# A nanobody against ribosomal silencing factor RsfS

The target, RsfS from Bacteroidota: MNKTQVSAPGKLDRIIIDCIQEKKGADIVQINLSNIDNSVCEFFIIAHGDSSTQVKAIAAHIEDYLRKQHKIRPLHTEGYENAQWVLLDYNSIVVHIFQQETREYYKLEELWADAELEKISETGREEF

The starting nanobody: QVQLVESGGGMVQPGGSLRLSCAASGFRIFLFAMSWVRRAPGKGPEWVSYIDHFGGRTIYADSVKGRFTISRDNAKNTLYLQMNSLKPEDTALYYCARHDLAGPSEIAYWGQGTQVTVSS

Predicted starting complex, target first:
């Protein structure tokens, strides 16, 4: 097995995004919450899968990779049971993996009209 | 491991004020929709106020608009209800409630409640 390249320090968001892409997570969006009053985290990372199985696979891959390669564990996780919305709280970054229908229903990224929002392409980051 | 503990209730005269607190543990309140719900003697639960997950909107029952303010302190992981111009009909056991992640109309967790009594 090839040795995994560790990302530059302080780039947890890139590591998480890479994990989502590896499991074919769709429509990856990063929301910068640094300027939002009463926020205690820096970023949301949002993506979706097509099924509960894919959502679980994406979320589990993030957890396994961060634990094994970086010894990072989430403060809290929720939603694995039905996998309509899995939340992984990594303190500075909160990851939201939805089923597509659930994402379209809640439209989480629209709650933050003043936040910076960046769509992530398959090959890299796009400015929004 | 999710836990909600309300405090700040007590006896107060009409026109008085109280601030209720809800200390949360096992999750960060910023990430979830939260509500205050009250139960008056002999009555069922009545929704009082709502704050959207991630700090979005606040919404109030008509009976408390202009008198009550829901807020939170994310650093202390604490939800608040400031109650002003209290009336005898505000007498109730007040609960802090967390909504389910995927169902904001569903309350997943409740505290034990704190009693508010408004009487002359």
């Amino acid at each position: 097995m090839n040795k995994t390249q560790v990302s530059a320090p302080g780039k947890l968001d890139r590591i998480i995004i890479d994990c989502i892409q590896e499991k074919k997570g769709a429509d990856i969006v990063q929301i910068n919450l640094s300027n939002i009053d009463n926020s205690v985290c820096e970023f949301f990372i949002i993506a979706h899968g097509d099924s509960s199985t894919q959502v679980k696979a994406i979320a589990a891959h993030i957890e396994d990779y961060l634990r094994k390669q970086h010894k990072i564990r989430p403060l809290h996780t929720e939603g694995y049971e039905n996998a309509q919305w899995v939340l992984l709280d990594y303190n500075s970054i909160v990851v939201h993996i939805f089923q597509q229908e659930t994402r379209e229903y809640y439209k989480l990224e629209e709650l933050w009209a003043d936040a910076e929002l960046e769509k992530i392409s398959e090959t890299g980051r796009e400015e929004f | 491991q999710v836990q909600l503990v309300e405090s700040g209730g007590g006896m107060v005269q009409p026109g008085g004020s109280l601030r209720l607190s809800c200390a949360a543990s096992g999750f960060r309140i910023f990430l979830f929709a939260m509500s205050w719900v009250r139960r008056a003697p002999g009555k069922g639960p009545e929704w009082v106020s709502y704050i959207d997950h991630f700090g979005g909107r606040t919404i109030y029952a008509d009976s408390v608009k202009g008198r009550f303010t829901i807020s939170r302190d994310n650093a202390k992981n604490t939800l608040y209800l400031q109650m002003n111009s209290l009336k005898p009909e505000d007498t109730a056991l007040y609960y802090c409630a967390r909504h389910d992640l995927a169902g904001p109309s569903e309350i997943a967790y409740w505290g034990q409640g704190t009693q508010v009594t408004v009487s002359s």

The site on RsfS spans a sheet bearing Phe44, Trp85 and Leu87, and helical residues including Tyr106, Leu111 and Trp112. Around this largely hydrophobic surface lie His76 and the acidic Glu78, Asp89 and Asp114. The nanobody meets it mainly through its binding loops, CDR1, CDR2 and CDR3.

Residues are numbered sequentially along each chain, not by an antibody convention. All structures and outcomes here are computed, and none has been measured.

## CDR1 and CDR3 against the sheet

The first step puts glutamine in place of Gly26 in CDR1 and tryptophan in place of Ala102 in CDR3, and predicted binding is weaker. The tryptophan adds packing against the target's Asn82, Trp85 and Tyr106, but position 26 loses its backbone hydrogen bond to the target's His76. Either mutation could be responsible, and neither is kept.

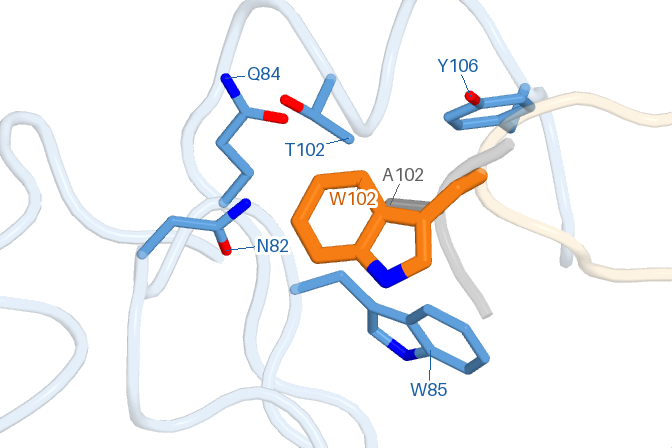
Tryptophan (orange) in place of Ala102 (gray), with target residues including Asn82, Trp85 and Tyr106 in blue. In every panel, a dashed line is a polar contact in that particular model; the discussion ignores those that don't recur across predictions.

Methionine in place of Leu101 in CDR3 lowers predicted affinity. Leucine rests against the target's Glu78, Trp85 and Leu87, whereas methionine keeps only Trp85, and the nanobody shifts. Both are hydrophobic, so leucine's shape probably matters.

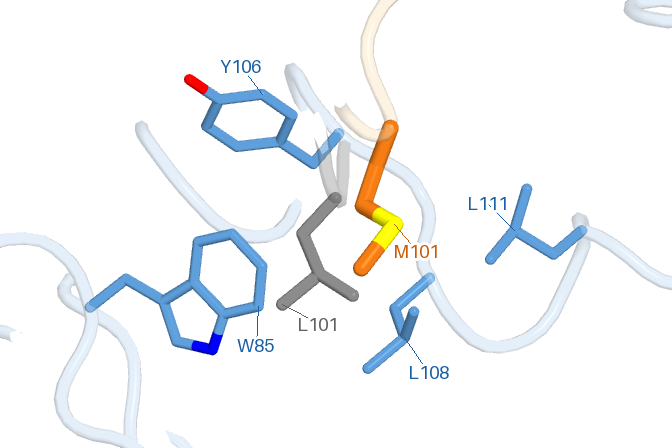
Methionine in place of Leu101 near the target's Trp85 and Tyr106, with the old binder overlaid on the new pose.

With isoleucine in place of Phe30 and glycine in place of Leu31, both in CDR1, predicted binding is much weaker. The original pair covers the target's Phe44, Leu87, Val94 and Trp112, and the variant cannot be placed reliably. Lost hydrophobic bulk is a likely cause.

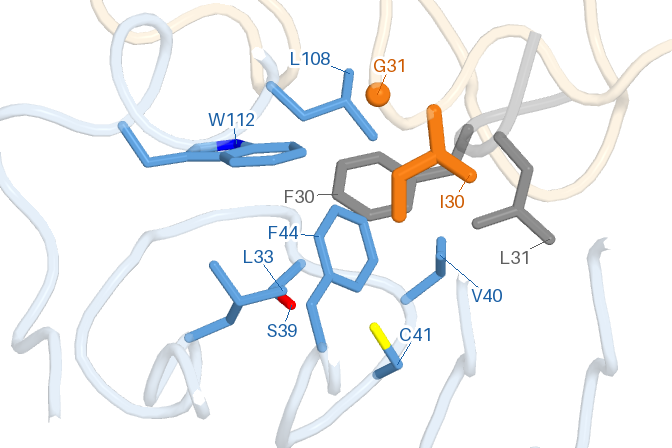
Isoleucine in place of Phe30 and glycine in place of Leu31, near the target's Phe44 and Trp112.

Leucine in place of Gly26 and histidine in place of Arg28, also in CDR1, are predicted to weaken binding greatly. Arginine forms a salt bridge with the target's Asp89 and hydrogen bonds to its backbone at Val40 and Asn91. Histidine, shorter and mostly neutral, probably cannot do the same, though no dependable structure emerges. The starting nanobody remains the best design so far.

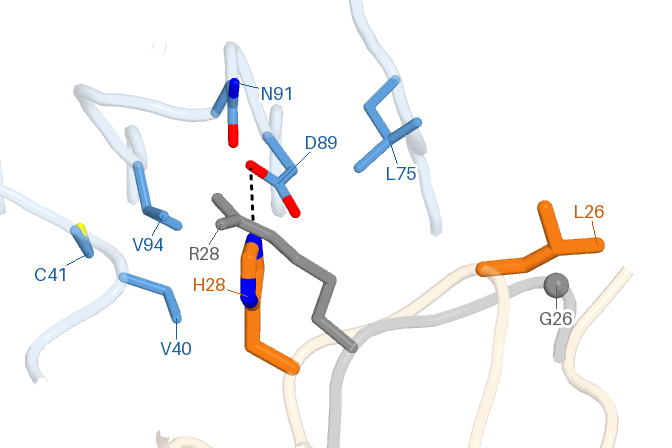
Histidine in place of Arg28 and leucine in place of Gly26, with the target's Val40, Asp89 and Asn91.

## CDR2 and the helical flank

Arginine in place of Gly55 in CDR2 makes the modelled interaction stronger. Glycine has no lasting contact, while arginine lies against the target's Leu111 and Trp112 and forms a salt bridge with its Asp114. A hydrocarbon stem with a charged tip appears well suited to a hydrophobic patch beside an acid. The mutation is carried forward.

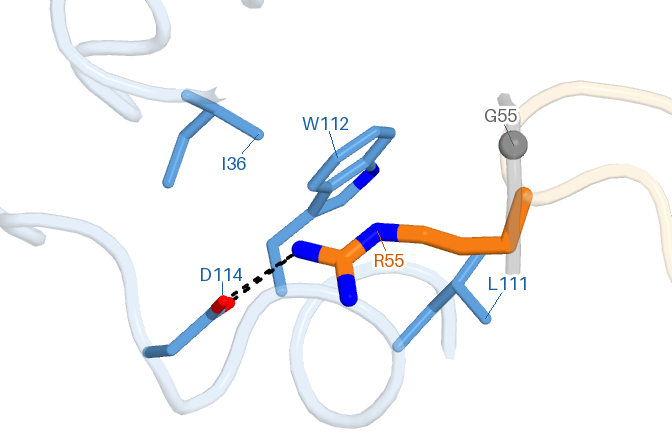
Arginine in place of Gly55, beside the target's Leu111, Trp112 and Asp114.

The next step combines tryptophan in place of Phe54 in CDR2 with asparagine in place of Arg98 in CDR3, and predicted affinity is far lower. Phenylalanine nestles among the target's Phe44, Leu108, Leu111 and Trp112, and arginine pairs with its Glu78. Crowding by the larger ring or loss of the charge could explain why no convincing complex is found.

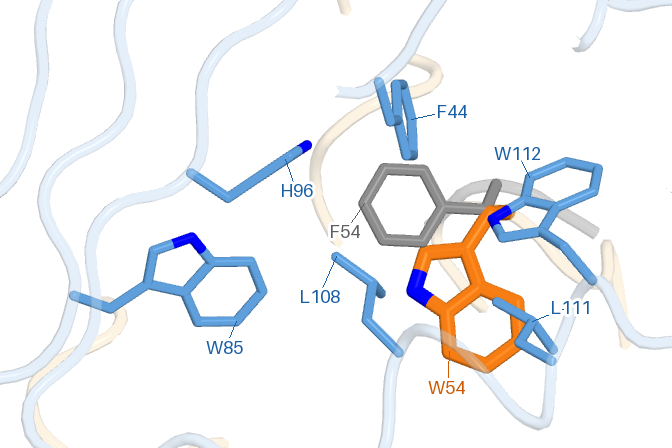
Tryptophan in place of Phe54, overlaid on the earlier pose among the target's Phe44, Leu108 and Trp112.

## The acidic edge of the sheet

Tyrosine in place of Arg28, with leucine in place of Phe32 in CDR1, sharply weakens predicted binding. The mutations remove the charge facing the target's Asp89 and the ring covering its His76 and Glu78. The variant's position is too uncertain to assign new contacts.

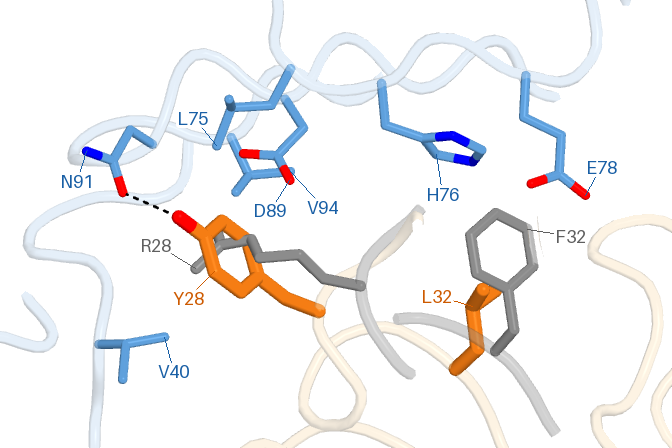
Tyrosine in place of Arg28 and leucine in place of Phe32, near the target's His76, Glu78 and Asp89.

With aspartate in place of the binder's Leu101, the modelled interaction gets much weaker. No reliable arrangement results, plausibly because a negative charge is costly to bury against the target's Trp85 and Leu87 and would repel its Glu78. The best design so far still carries only the Arg55 mutation.

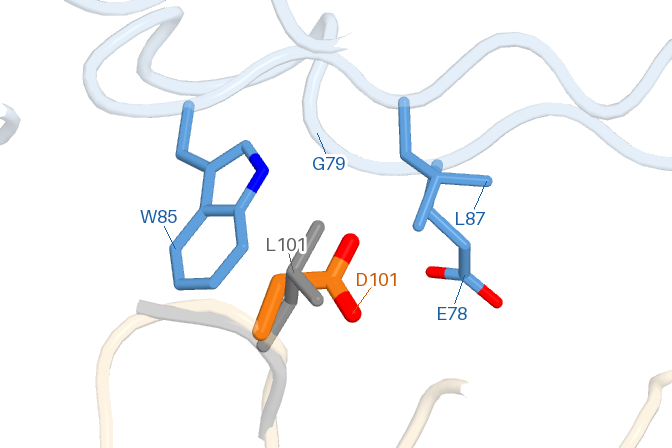
Aspartate in place of Leu101, with the target's Glu78, Trp85 and Leu87.

## Around the target's Trp85

Methionine in place of His53 in CDR2 and methionine in place of Ala102 in CDR3 together raise predicted affinity. Beforehand, His53 only grazes the target's Trp85, and Ala102 leans on that same ring. Both methionines now pack against it, although the binder's Phe54 no longer does. Met102 also reaches the target's Gln84 and Tyr106, making a backbone hydrogen bond to the latter. Flexible nonpolar chains may fit well around the ring, but their separate effects are unknown. Both are kept.

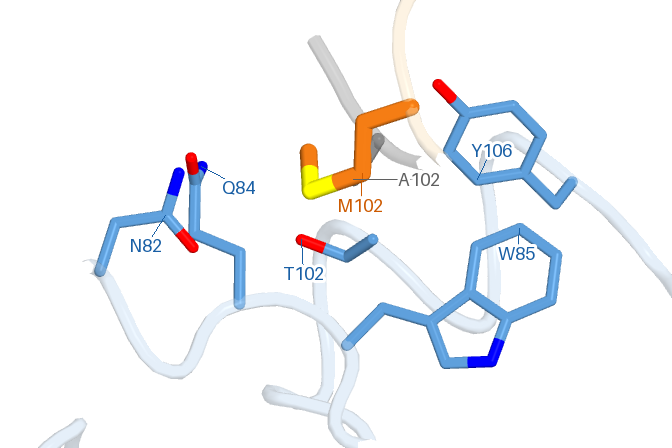
Methionine in place of Ala102, beside the target's Gln84, Trp85 and Tyr106.

Arginine in place of both Leu101 and Met102 in CDR3 is predicted to weaken binding. Arg101 loses the target's Leu87, while Arg102 trades packing on the target's Gln84, Trp85 and Tyr106 for packing and a hydrogen bond at Asn82. The new polar contacts apparently do not repay the lost nonpolar ones.

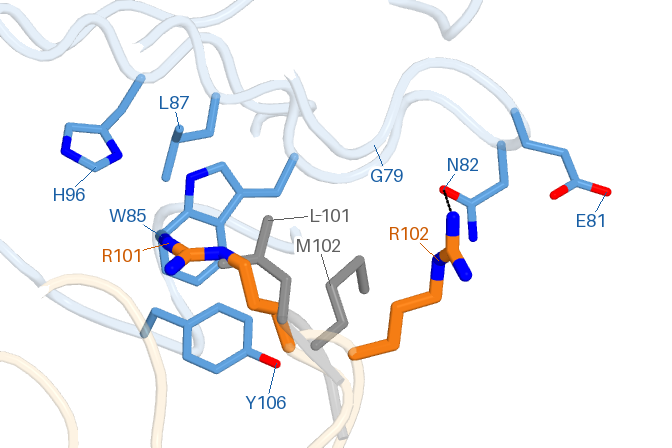
Arginine in place of both Leu101 and Met102, near the target's Asn82, Trp85 and Tyr106.

## The target's His76 and Glu78

With histidine in place of the binder's Phe32 and asparagine in place of its Arg98, predicted binding is far weaker. His32 hydrogen-bonds to the target's Glu78 but gives up phenylalanine's packing, and Asn98 makes no persistent contact. A hydrogen bond seems a poor exchange for ring packing and a salt bridge.

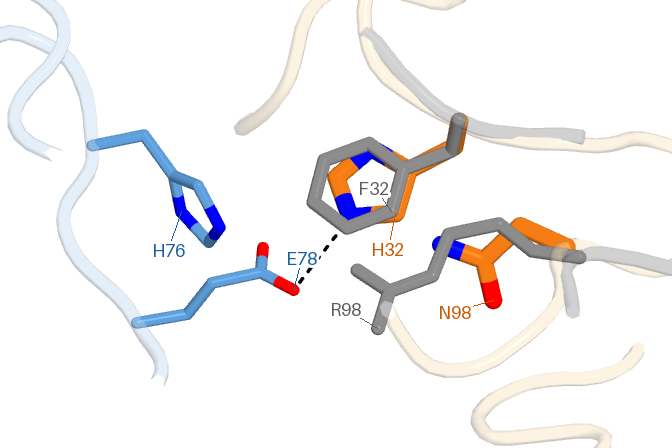
Histidine in place of Phe32 and asparagine in place of Arg98, with the target's His76 and Glu78.

Tyrosine in place of Phe32 in CDR1 and valine in place of Leu101 in CDR3 lower predicted affinity steeply. Tyrosine hydrogen-bonds to the target's His76 and Glu78 instead of packing against them. The shorter valine retains the target's Trp85 but loses Glu78 and Leu87, and the binder's Met53 and Phe54 also shed contacts. Looser packing may explain the result.

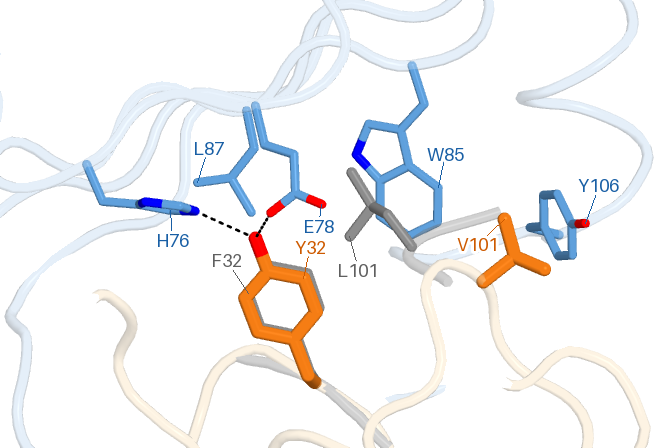
Valine in place of Leu101 and tyrosine in place of Phe32 near the target's His76, Glu78 and Trp85, with the old binder overlaid on the new pose.

Given asparagine in place of Phe27 in CDR1 and tyrosine in place of Arg98 in CDR3, the modelled interaction gets much weaker. Asparagine still touches the target's His76, as phenylalanine does, but tyrosine merely brushes its Glu78. The missing salt bridge is the likelier cause, though this step does not isolate it. The best design so far is unchanged.

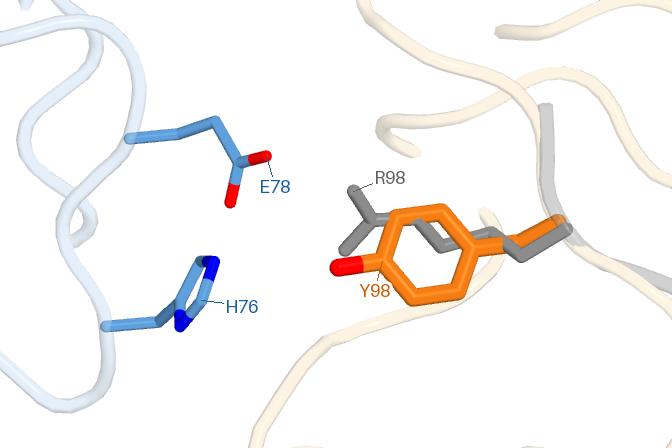
Tyrosine in place of Arg98, with the target's His76 and Glu78.

Lysine in place of Arg57 in CDR2, with glycine in place of Asp100 in CDR3, is predicted to strengthen binding. Neither residue at position 57 makes a steady contact, and nor does the glycine. Aspartate, however, sits close to the target's Glu78, so relief of charge repulsion is a plausible explanation. Both mutations are carried forward.

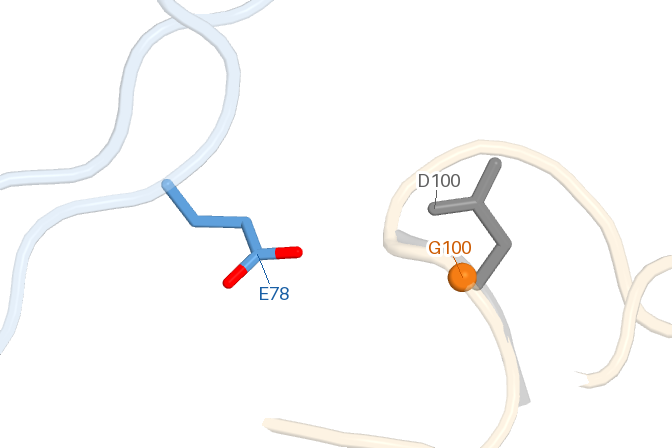
Glycine in place of Asp100, near the target's Glu78.

## Around the target's Asp89

Tyrosine in place of the binder's Arg28, this time alone, makes predicted affinity far lower. The nanobody has no well-defined placement. A neutral ring presumably cannot reproduce arginine's salt bridge to the target's Asp89 and its hydrogen bonds to the nearby backbone.

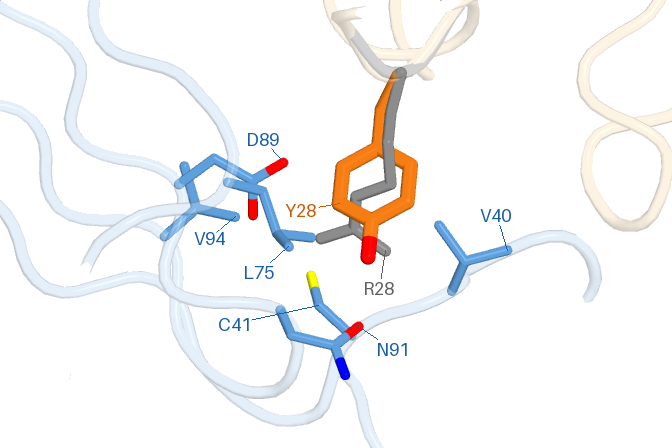
Tyrosine in place of Arg28, overlaid on the earlier pose beside the target's Val40, Asp89 and Asn91.

With lysine in place of Arg28 in CDR1 and glutamate in place of Phe54 in CDR2, predicted binding is much weaker. Lysine preserves the bonds to the target's Asp89 and Asn91 but loses the hydrogen bond to its Val40 backbone. Glutamate gives up the target's Phe44 and Leu108 and brings charge into a hydrophobic hollow, which may be the greater cost. Neither mutation is kept.

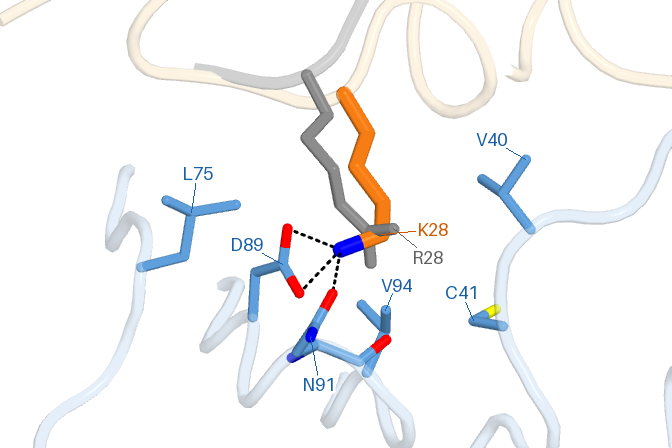
Lysine in place of Arg28, beside the target's Val40, Asp89 and Asn91.

## The whole interface

The best design overall: QVQLVESGGGMVQPGGSLRLSCAASGFRIFLFAMSWVRRAPGKGPEWVSYIDMFRGKTIYADSVKGRFTISRDNAKNTLYLQMNSLKPEDTALYYCARHGLMGPSEIAYWGQGTQVTVSS

It differs from the start by Met53, Arg55, Lys57, Gly100 and Met102, and its predicted binding is far stronger, with a confidently modelled interface.

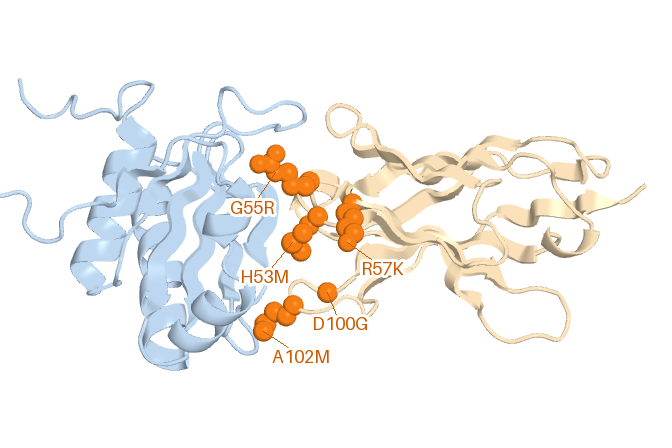
The final complex, with RsfS in pale blue, the nanobody in pale orange and the mutated side chains as orange spheres.

The predictions favor a binder with a nonpolar center: Phe30 and Phe54 against the target's Phe44 and Trp112, Leu31 and Leu101 against its Leu87, and Met53 and Met102 around its Trp85. At the rim they favor positive charges, with the binder's Arg28, Arg55 and Arg98 facing the target's Asp89, Asp114 and Glu78, respectively. The evidence is clearest for binder positions 28, 55 and 101, each mutated alone; the rest is inferred from paired mutations.

They argue against placing acids near the target's Glu78, shrinking or charging the binder's hydrophobic core, removing its rim charges, and trading the packing of its Phe32 for hydrogen bonds.